# Side-chain substitutions in a minibinder against a bacterial amidohydrolase-related protein

The surface covered by the binder, on a bacterial amidohydrolase-related domain-containing protein, consisted largely of loops and included an acidic segment, a proline-rich ridge and a basic patch. All structures and binding effects described here were computed, and none was measured in an experiment.

Target sequence: MTENGSAKAHAAWISTVVEEVLEPELPILDPHHHLWLDEGHTGWPYTLDDLHNDTGSGHNVVGTVFLECRAQYRTDGPNHLRPVGETEFVTDLAEKSASSSGAEIKAIQAHADVSLGAAVEEVLEAHEIAGRGRFRGVRYITAQNDHPPLAMPSSAVMNDSGYLDGVRRVGDLGYTYDAMVYHPQLAEFVDVARACPQTPIVLDHLGGILGTGPYKDQRGQILEEWKAQMTKIAACSNVFLKLGGIGMPMMGFRWDKRDRPANSVELADAWSDPIQFAIEVFGSERCMFESNFPVDKRGAGYVPLWNSFKRISASYSADEKTDLFHDTAARAYRLPLLAEN

Starting binder, a helical minibinder of 94 residues: EDRRSRRRYRRIFRDARATGSGSSPTGRAAIRSLFAELLRLLKARMKKHKKHSRRDRRLLAYLKRMAEYFEQDDDDDDADDLLYFLRFYLSYLF

This is the structural model for those sequences.
């Protein structure tokens, strides 16, 4: 099949890259993965068993955070409450994970349209109930681009007062907001962060560094512009950055179109410069590595991906690595720090 | 209902991806058929409802733009990844 034929064929291709796990004792809280029973975004299922096969493949993954992906929405009832079905679905699996030998799903970042005004609070309350102690906040994707493959169905406008009030409300109610944009929108995102200083905001996927379509063959200039925006964003103390999403097709590397999947050296070579720059301007206490599995599984296995992050961070101190691989995510999502475990 | 639409879209995607990449002649024919079937399904859904929902209008505009983009350049890397981008968009619409 053009979507890698079958899940078995893709898994076999991924398995052609075998690596020794670097720093196998370093604890990891993976702050960004999905689950779906159908074909999801990738064209194949990604169940709790699939997640545990990845998180249990050698690195010391001690917990994970689920990110919204429109899995198992309610099919009846008010439209604005239908995302709560995803929280119900994941909470059941998280409880199963807690009683298993696999990494526990410790937190849930769900979907809510934060521009809904008073109805946002009803959605957040419903997620809190359904999450049974694991709900930590929401994402509302505002990524948008005129290039048709990069188009998103969201109509959110980041300078709209309703949207900004909603992001503030998430923070005022004690929750964390995940932002997903594309890099041409980073100046707009700076304005969101400045307008909502009491809201912990996690900027996903390095801020969406595009490398395909009209952005192809411009990486040097794009990274220059991106670094300027990262410096401004880093001045906003409420912003955390997720260092990942490096396998998404929109970033332009085509890892999934090669004879063999990417190995950890190739990933580190491609991404060390921007990731190390981000760590330097944000500080390790506001950066976290993320798998974005199974989306990034299109082009790289779980072991090579985390090995690449360990290669990128090899020169950082033990305390900095504790931040990057665990404690920054724990602070952002109000989970116990390593010393507290 | 939305659950039936998602099931129909999944079936159409499954059928299309069996024929190869968007860069090959066989893959291009399958993707052309994919767009035709998605547009027919959407138009039938829209005629079923007296008011066209904002979601349906956006999907129609998106599918037309993607189909036009696909026909303009069969060597583009994004055309080769067309099923991924369509799946990504549709997953956040439904």
């Amino acid at each position: 099949m053009t979507e890698n034929g079958s899940a078995k064929a893709h898994a076999a291709w991924i398995s052609t890259v075998v690596e020794e796990v670097l720093e196998p004792e370093l604890p990891i809280l993976d702050p960004h993965h999905h689950l779906w029973l159908d074909e999801g975004h990738t064209g194949w299922p990604y169940t709790l068993d699939d997640l545990h096969n990845d998180t249990g493949s050698g690195h010391n993954v001690v917990g994970t955070v689920f990110l919204e992906c429109r899995a198992q929405y309610r099919t009846d009832g008010p439209n604005h409450l239908r995302p709560v079905g995803e929280t119900e679905f994941v909470t059941d699996l998280a409880e199963k994970s807690a009683s298993s030998s696999g990494a526990e799903i410790k937190a849930i970042q769900a979907h809510a349209d934060v521009s809904l005004g008073a109805a946002v609070e009803e959605v957040l309350e419903a997620h809190e109930i359904a999450g049974r102690g694991r709900f930590r906040g929401v994402r509302y994707i505002t990524a948008q681009n005129d290039h048709p493959p990069l188009a998103m169905p969201s109509s959110a406008v980041m300078n709209d007062s309703g949207y900004l009030d909603g992001v503030r409300r998430v923070g005022d109610l004690g929750y964390t907001y995940d932002a997903m944009v594309y890099h041409p929108q980073l100046a707009e995102f700076v304005d969101v962060a400045r307008a909502c200083p009491q809201t912990p905001i996690v900027l996903d996927h390095l801020g969406g560094i595009l490398g395909t379509g009209p952005y192809k063959d411009q990486r040097g200039q794009i990274l220059e512009e991106w670094k300027a925006q990262m410096t401004k964003i880093a001045a906003c103390s409420n912003v955390f950055l997720k260092l990942g999403g490096i396998g998404m097709p929109m970033m332009g590397f085509r890892w999934d179109k090669r004879d063999r999947p990417a190995n950890s050296v190739e990933l580190a070579d491609a991404w060390s410069d921007p990731i190390q720059f981000a760590i330097e301007v944000f500080g390790s206490e506001r950066c976290m590595f993320e798998s974005n599995f199974p989306v990034d599984k299109r082009g790289a296995g779980y072991v090579p991906l985390w090995n690449s992050f360990k290669r990128i961070s090899a020169s950082y101190s033990a305390d900095e690595k504790t931040d990057l691989f665990h404690d920054t995510a724990a602070r952002a999502y109000r989970l116990p720090l390593l010393a507290e475990n | 209902e939305d659950r039936r639409s998602r099931r129909r879209y999944r079936r159409i995607f499954r059928d299309a991806r069996a024929t190869g990449s968007g860069s090959s002649p066989t893959g291009r024919a399958a993707i052309r058929s994919l767009f035709a079937e998605l547009l027919r399904l959407l138009k039938a859904r829209m005629k079923k409802h007296k008011k066209h929902s904002r979601r349906d209008r956006r999907l129609l505009a998106y599918l037309k733009r993607m189909a036009e983009y696909f026909e303009q350049d069969d060597d583009d890397d994004d055309a080769d990844d067309l099923l991924y981008f369509l799946r990504f968009y549709l997953s956040y619409l439904f």

In the starting model, binder helix 1 met the acidic segment at target Asp38 and Glu39, and helix 3 followed the ridge from target His147 to Pro153. Helix 4 extended from target Arg254 in the basic patch to His41 and Arg70. Each step introduced substitutions into the current lead, the best design up to that point, and was judged against it.

## 1. R10Y

Following R10Y, the binder was predicted to hold the target about as tightly as before, and the starting design remained the lead. Arg10, in helix 1, had formed salt bridges with target Asp38 and Glu39, whereas the neutral tyrosine only grazed them and Gly40. Binder Arg6 now paired with Asp38, which may have offset the loss.

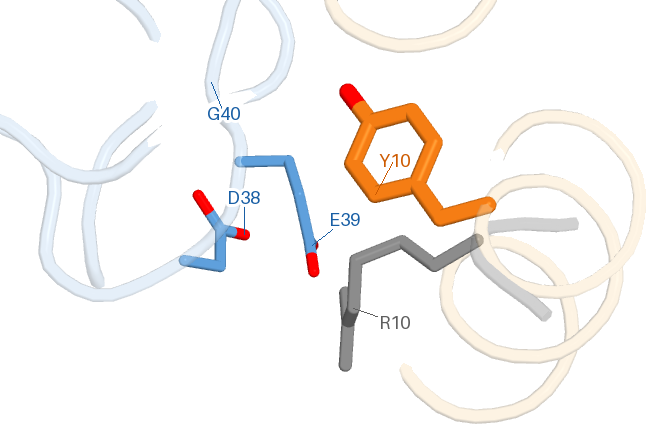
R10Y beside target Asp38, Glu39 and Gly40, with the old side chain gray, the new one orange and target residues blue. Throughout, dashed lines are the polar contacts of just the one model drawn; the text counts only contacts that most of the models share.

## 2. F85V

Per the model, F85V probably impaired recognition of the target, and it was not kept. From helix 4, Phe85 had rested against target Pro149, Leu150, Pro249 and Met250. Valine made only glancing contact with the ridge and did not reach Pro249 or Met250. In this background, the smaller side chain seemingly left a hydrophobic site underfilled.

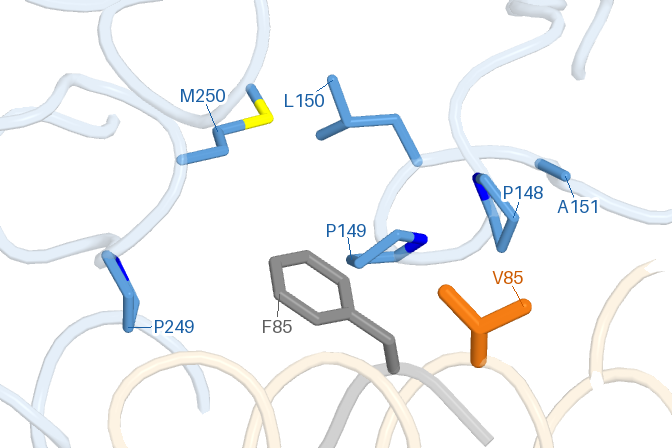
F85V with target Pro148 to Ala151, Pro249 and Met250.

## 3. R10Y, D56Y and M66K

The variant combining R10Y, D56Y and M66K showed a gain in predicted affinity and became the current lead. Met66, in helix 3, had lain against target Pro148 and Pro149. Lysine instead hydrogen-bonded to the backbone of both and of Ala151, its amine being well suited to exposed carbonyls.

Tyr10 traded the arginine's salt bridges for a hydrogen bond to target Asp38 and packing against Glu39, while position 56 made no lasting contact with either side chain. The binder also shifted on the surface. The lysine was a plausible contributor, but its effect was not isolated.

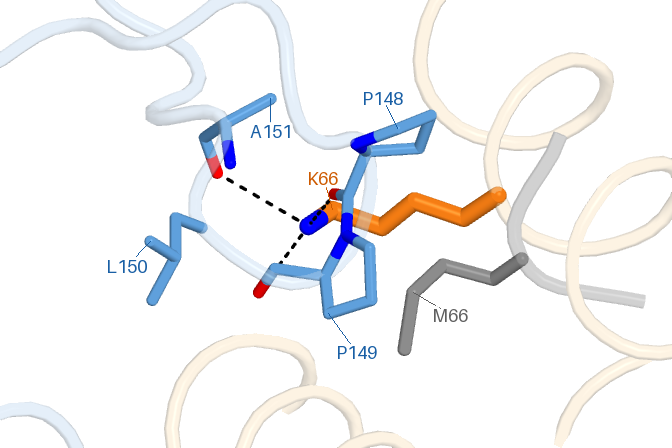
M66K with target Pro148, Pro149, Leu150 and Ala151.

## 4. K66R, Y89W and Y92E

With K66R, Y89W and Y92E, the binder appeared in the model to bind far less tightly, and the set was discarded. No reliable placement emerged, so only the former contacts could be examined. Lys66 had bonded to the ridge backbone, and in helix 4 both tyrosines had leaned on target Pro153, with Tyr92 also meeting Arg70. Bulkier groups at 66 and 89, or a charge beside the proline, could each have disturbed the fit.

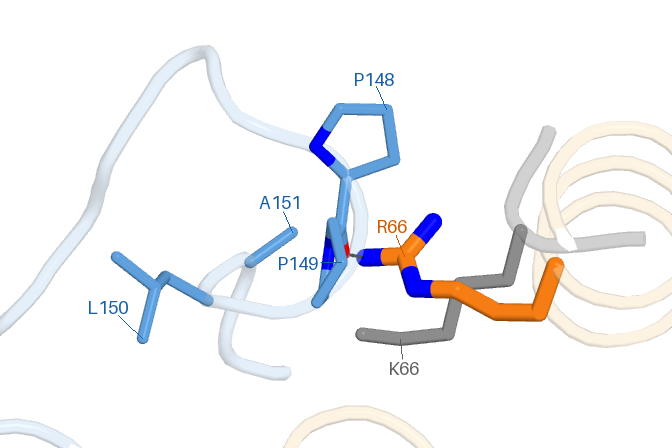
K66R with target Pro148 to Ala151.

## 5. Y62H

Against the current lead, Y62H likely lost on predicted binding and was set aside. Tyr62, in helix 3, had covered target Ala151, Met152 and Pro153 and hydrogen-bonded to Gln144. Histidine preserved the packing but exchanged that bond for one to the Met152 backbone. The tyrosine's longer reach may have mattered, although a backbone bond between binder Ser91 and target Arg70 also disappeared.

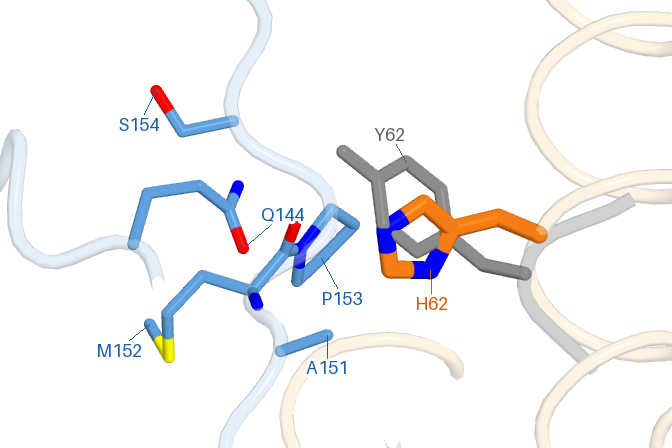
Y62H with target Gln144 and Ala151 to Ser154.

## 6. D81N

In the D81N variant, modelled recognition was poorer than in the current lead, which stayed in place. Asp81, in helix 4, had a salt bridge to target Arg254, a hydrogen bond to Thr212 and contact with Leu150. Asparagine kept the Thr212 bond, lay against Pro149 and Met250 and bonded to the Met250 backbone, but lost the salt bridge. Since the side chains are similar in size, the negative charge was probably what this site favored.

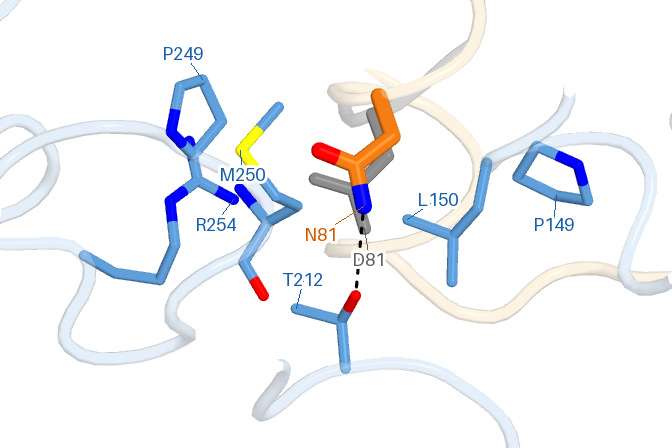
D81N among target Pro149, Leu150, Thr212, Met250 and Arg254.

## 7. Y69E, D77E and Y84K

Following Y69E, D77E and Y84K, binding was expected to be much weaker, and none was retained. The model could not place this variant with confidence. Tyr69, in helix 3, had covered target His147, Pro148 and Pro149. In helix 4, Asp77 had paired with target Lys216 and Arg254, and Tyr84 had contacted Pro249, Met250 and Val295. Putting charges in place of aromatic rings on largely nonpolar surfaces was a likely cost, though the longer acid at 77 could also have contributed.

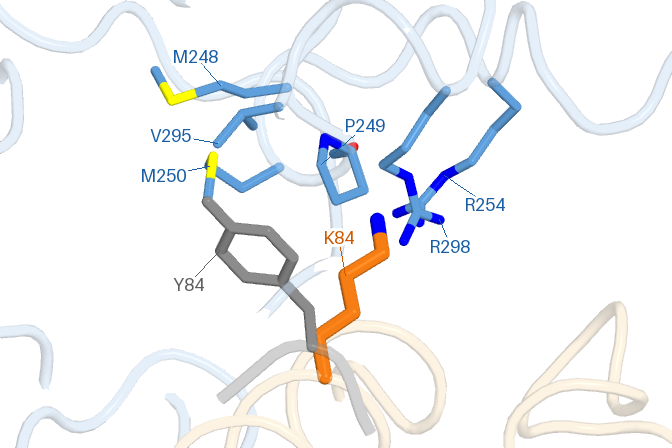
Y84K, laid onto the earlier design's pose, with target Met248 to Met250, Arg254, Val295 and Arg298.

## 8. H49D, F85V and S91G

Per the model, H49D, F85V and S91G together probably enhanced recognition, and all were carried into the new lead. Val85 retained the phenylalanine's contacts with target Leu150 and Met152 but gave up Met250, whose backbone now bonded to binder Asp81. In helix 4, Gly91 only brushed target Arg70, to which serine had hydrogen-bonded. Loop position 49 had no stable contact before or after.

These mostly reduced contacts did not explain the gain. F85V had been unfavorable alone in step 2, so its effect may have depended on the shifted pose, or its companions may have outweighed it.

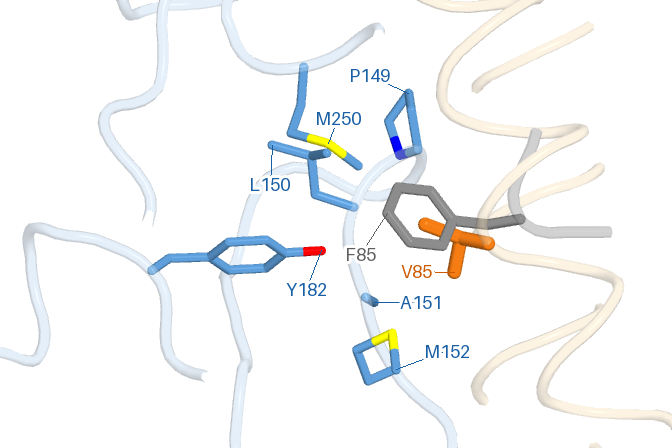
F85V with target Pro149 to Met152, Tyr182 and Met250.

## 9. H52D, D73I and Y92E

The H52D, D73I and Y92E variant registered a loss in computed affinity and was dropped. Of the loop positions, 52 lost a marginal contact with target Asn79, and 73 remained uninvolved. Glu92 scarcely reached target Pro153, on which tyrosine had rested, and formed no salt bridge with nearby Arg70. Losing the ring was the most evident explanation, consistent with step 4, but Y92E was never tested alone.

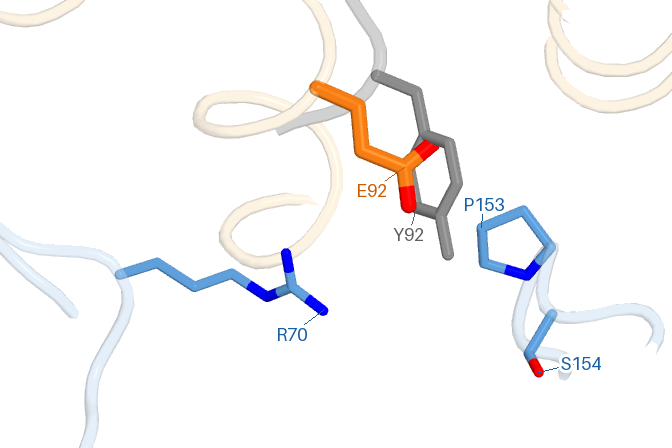
Y92E with target Arg70, Pro153 and Ser154.

## 10. R17L, R58L and Y69Q

With R17L, R58L and Y69Q, the modelled binder appeared to bind far more weakly, and the lead was unchanged. Arg17, in helix 1, and Arg58, in helix 3, had hydrogen-bonded to the backbone of target His41 and Pro153, respectively, which leucine side chains cannot do. The binder adopted a different pose, with Leu17 against target Ser6 and Trp44, Leu58 just skimming Pro148, and Gln69 off the ridge that tyrosine had covered. The damage could not be assigned to any one substitution.

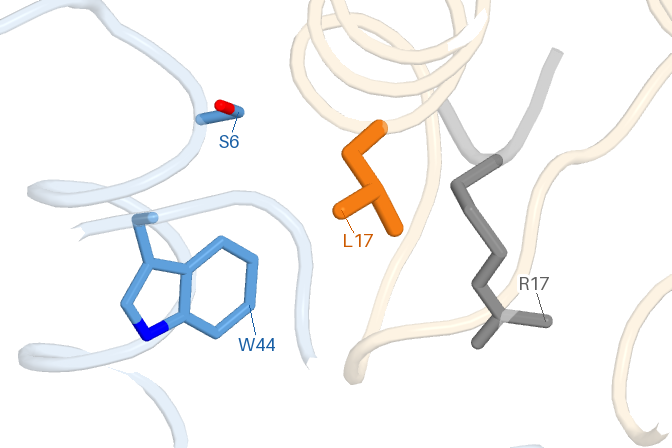
R17L with target Ser6 and Trp44, the old binder laid onto the new pose.

## 11. R14Q, Y69F and G91I

Against the current lead, R14Q, Y69F and G91I likely lost by a wide margin on predicted binding, and were rejected. In helix 1, Arg14 had lain against target Glu39, which glutamine touched only lightly. Phe69 preserved the tyrosine's contacts with target His147 to Pro149, and Ile91, like glycine, hardly met Arg70. Binder Arg17 also lost its bond to target His41. Removing a positive charge near the acidic segment may have hurt, but these modest changes did not account for so large a decline.

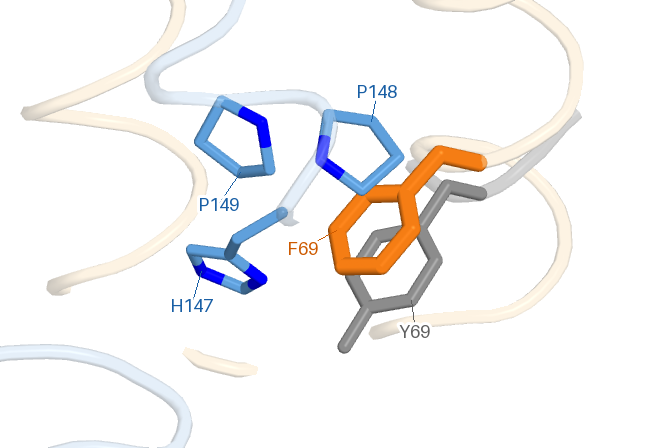
Y69F with target His147, Pro148 and Pro149.

## 12. E68A

In the E68A variant, predicted recognition was about equal to that of the current lead, so the substitution was not adopted. Neither glutamate nor alanine at this helix 3 position engaged the target consistently. Binder Arg58 lost its bond to the target Pro153 backbone without evident cost.

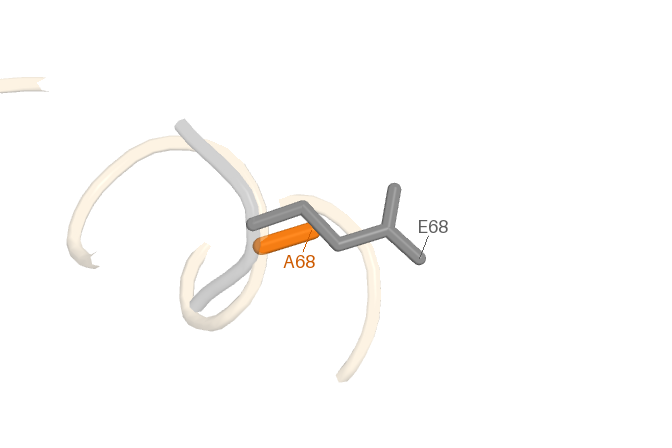
E68A, with no target residue close enough to be drawn.

## 13. R65K

Following R65K, the binder was predicted to bind more tightly, and this variant became the current lead. Arg65, in helix 3, had rested on target Pro148, which lysine only grazed. Elsewhere, binder Arg55 gained a salt bridge to target Asp113, Arg6 met Thr75 and Arg17 met Glu39, while some contacts with Ala151 and Pro153 lapsed. The benefit may therefore have been indirect, with a slimmer cation allowing the helices to settle differently.

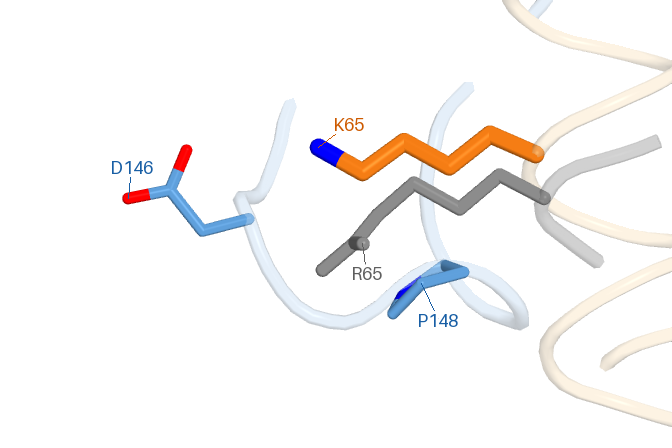
R65K with target Asp146 and Pro148.

## 14. L82I

Per the model, L82I probably weakened recognition, and leucine was retained. Both isomers contacted target Pro149 from helix 4, so the local contacts offered no explanation. Isoleucine branches nearer the backbone and may have altered how the helices sat, since binder Arg6, Arg17 and Arg45 lost contacts with target Thr75, Glu39 and Asn79, respectively.

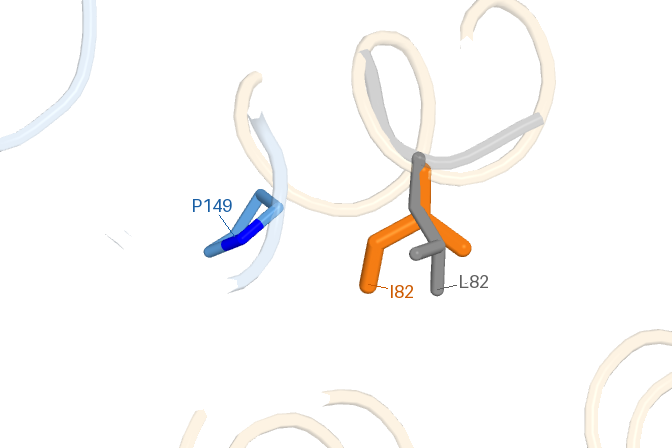
L82I with target Pro149.

## 15. R17Q

Variant R17Q gave a loss in predicted affinity and was not kept. Arg17 had lain along target Glu39 and Gly43 and bonded to the His41 backbone. Glutamine still met Gly43 but bonded to the Gly40 backbone and no longer touched Glu39. Together with step 10, this suggested that a long, positive side chain suited the acidic segment, despite the proximity of target Arg298.

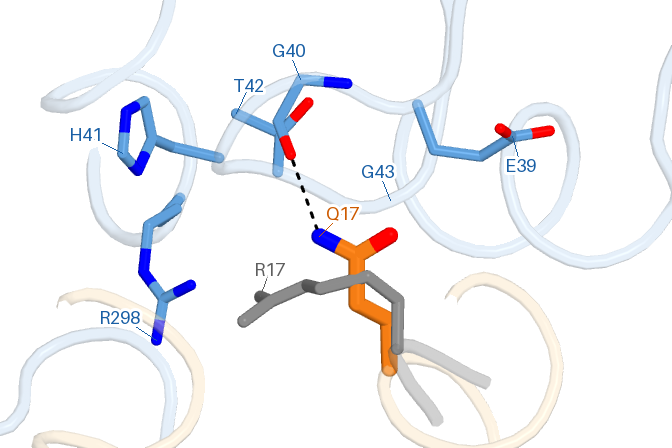
R17Q with target Glu39 to Gly43 and Arg298.

## The resulting design and the target's preferences

The best design overall came from step 13 and carried R10Y, H49D, D56Y, R65K, M66K, F85V and S91G. Its predicted binding was far better than that of the starting design, and its interface was modelled with confidence.

Final sequence: EDRRSRRRYYRIFRDARATGSGSSPTGRAAIRSLFAELLRLLKARMKKDKKHSRRYRRLLAYLKKKAEYFEQDDDDDDADDLLYVLRFYLGYLF

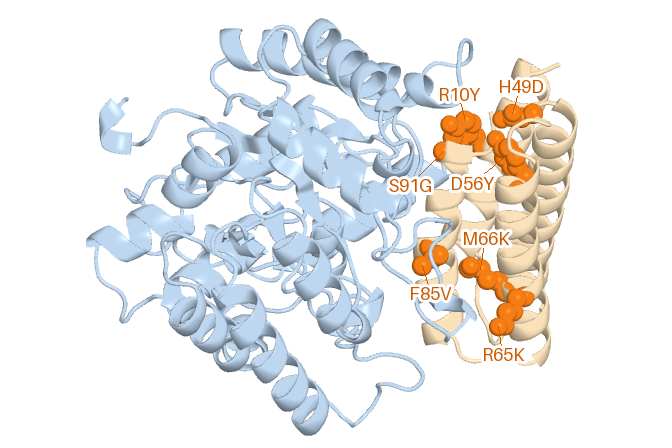
The whole final complex, with the target pale blue, the binder pale orange and side chains that differ from the start as orange spheres.

Single substitutions gave the clearest guidance. The predictions favored binder Arg17 at the target's acidic segment, a negative charge at 81 facing target Arg254, and Tyr62, Lys65 and Leu82 near the proline-rich ridge. Position 10 tolerated either arginine or tyrosine, and 68 tolerated alanine.

Combined substitutions and the final contacts gave more tentative support to binder Lys66 against the ridge backbone, Arg14 near target Glu39 and Asp77 at the basic patch. They also pointed to aromatic side chains for the largely nonpolar surfaces: Tyr69 on target His147 to Pro149, Tyr84 on Met248 to Met250 and Val295, Phe88 between His41 and Met152, and Tyr89 and Tyr92 on Pro153. Position 85 was hydrophobic throughout, and whether valine sufficed appeared to depend on the rest of the design.

The predictions argued against neutralizing binder Arg17 or Asp81, shortening Tyr62 to histidine, replacing Leu82 with isoleucine and, less certainly, putting charges in place of the tyrosines at 69, 84 and 92.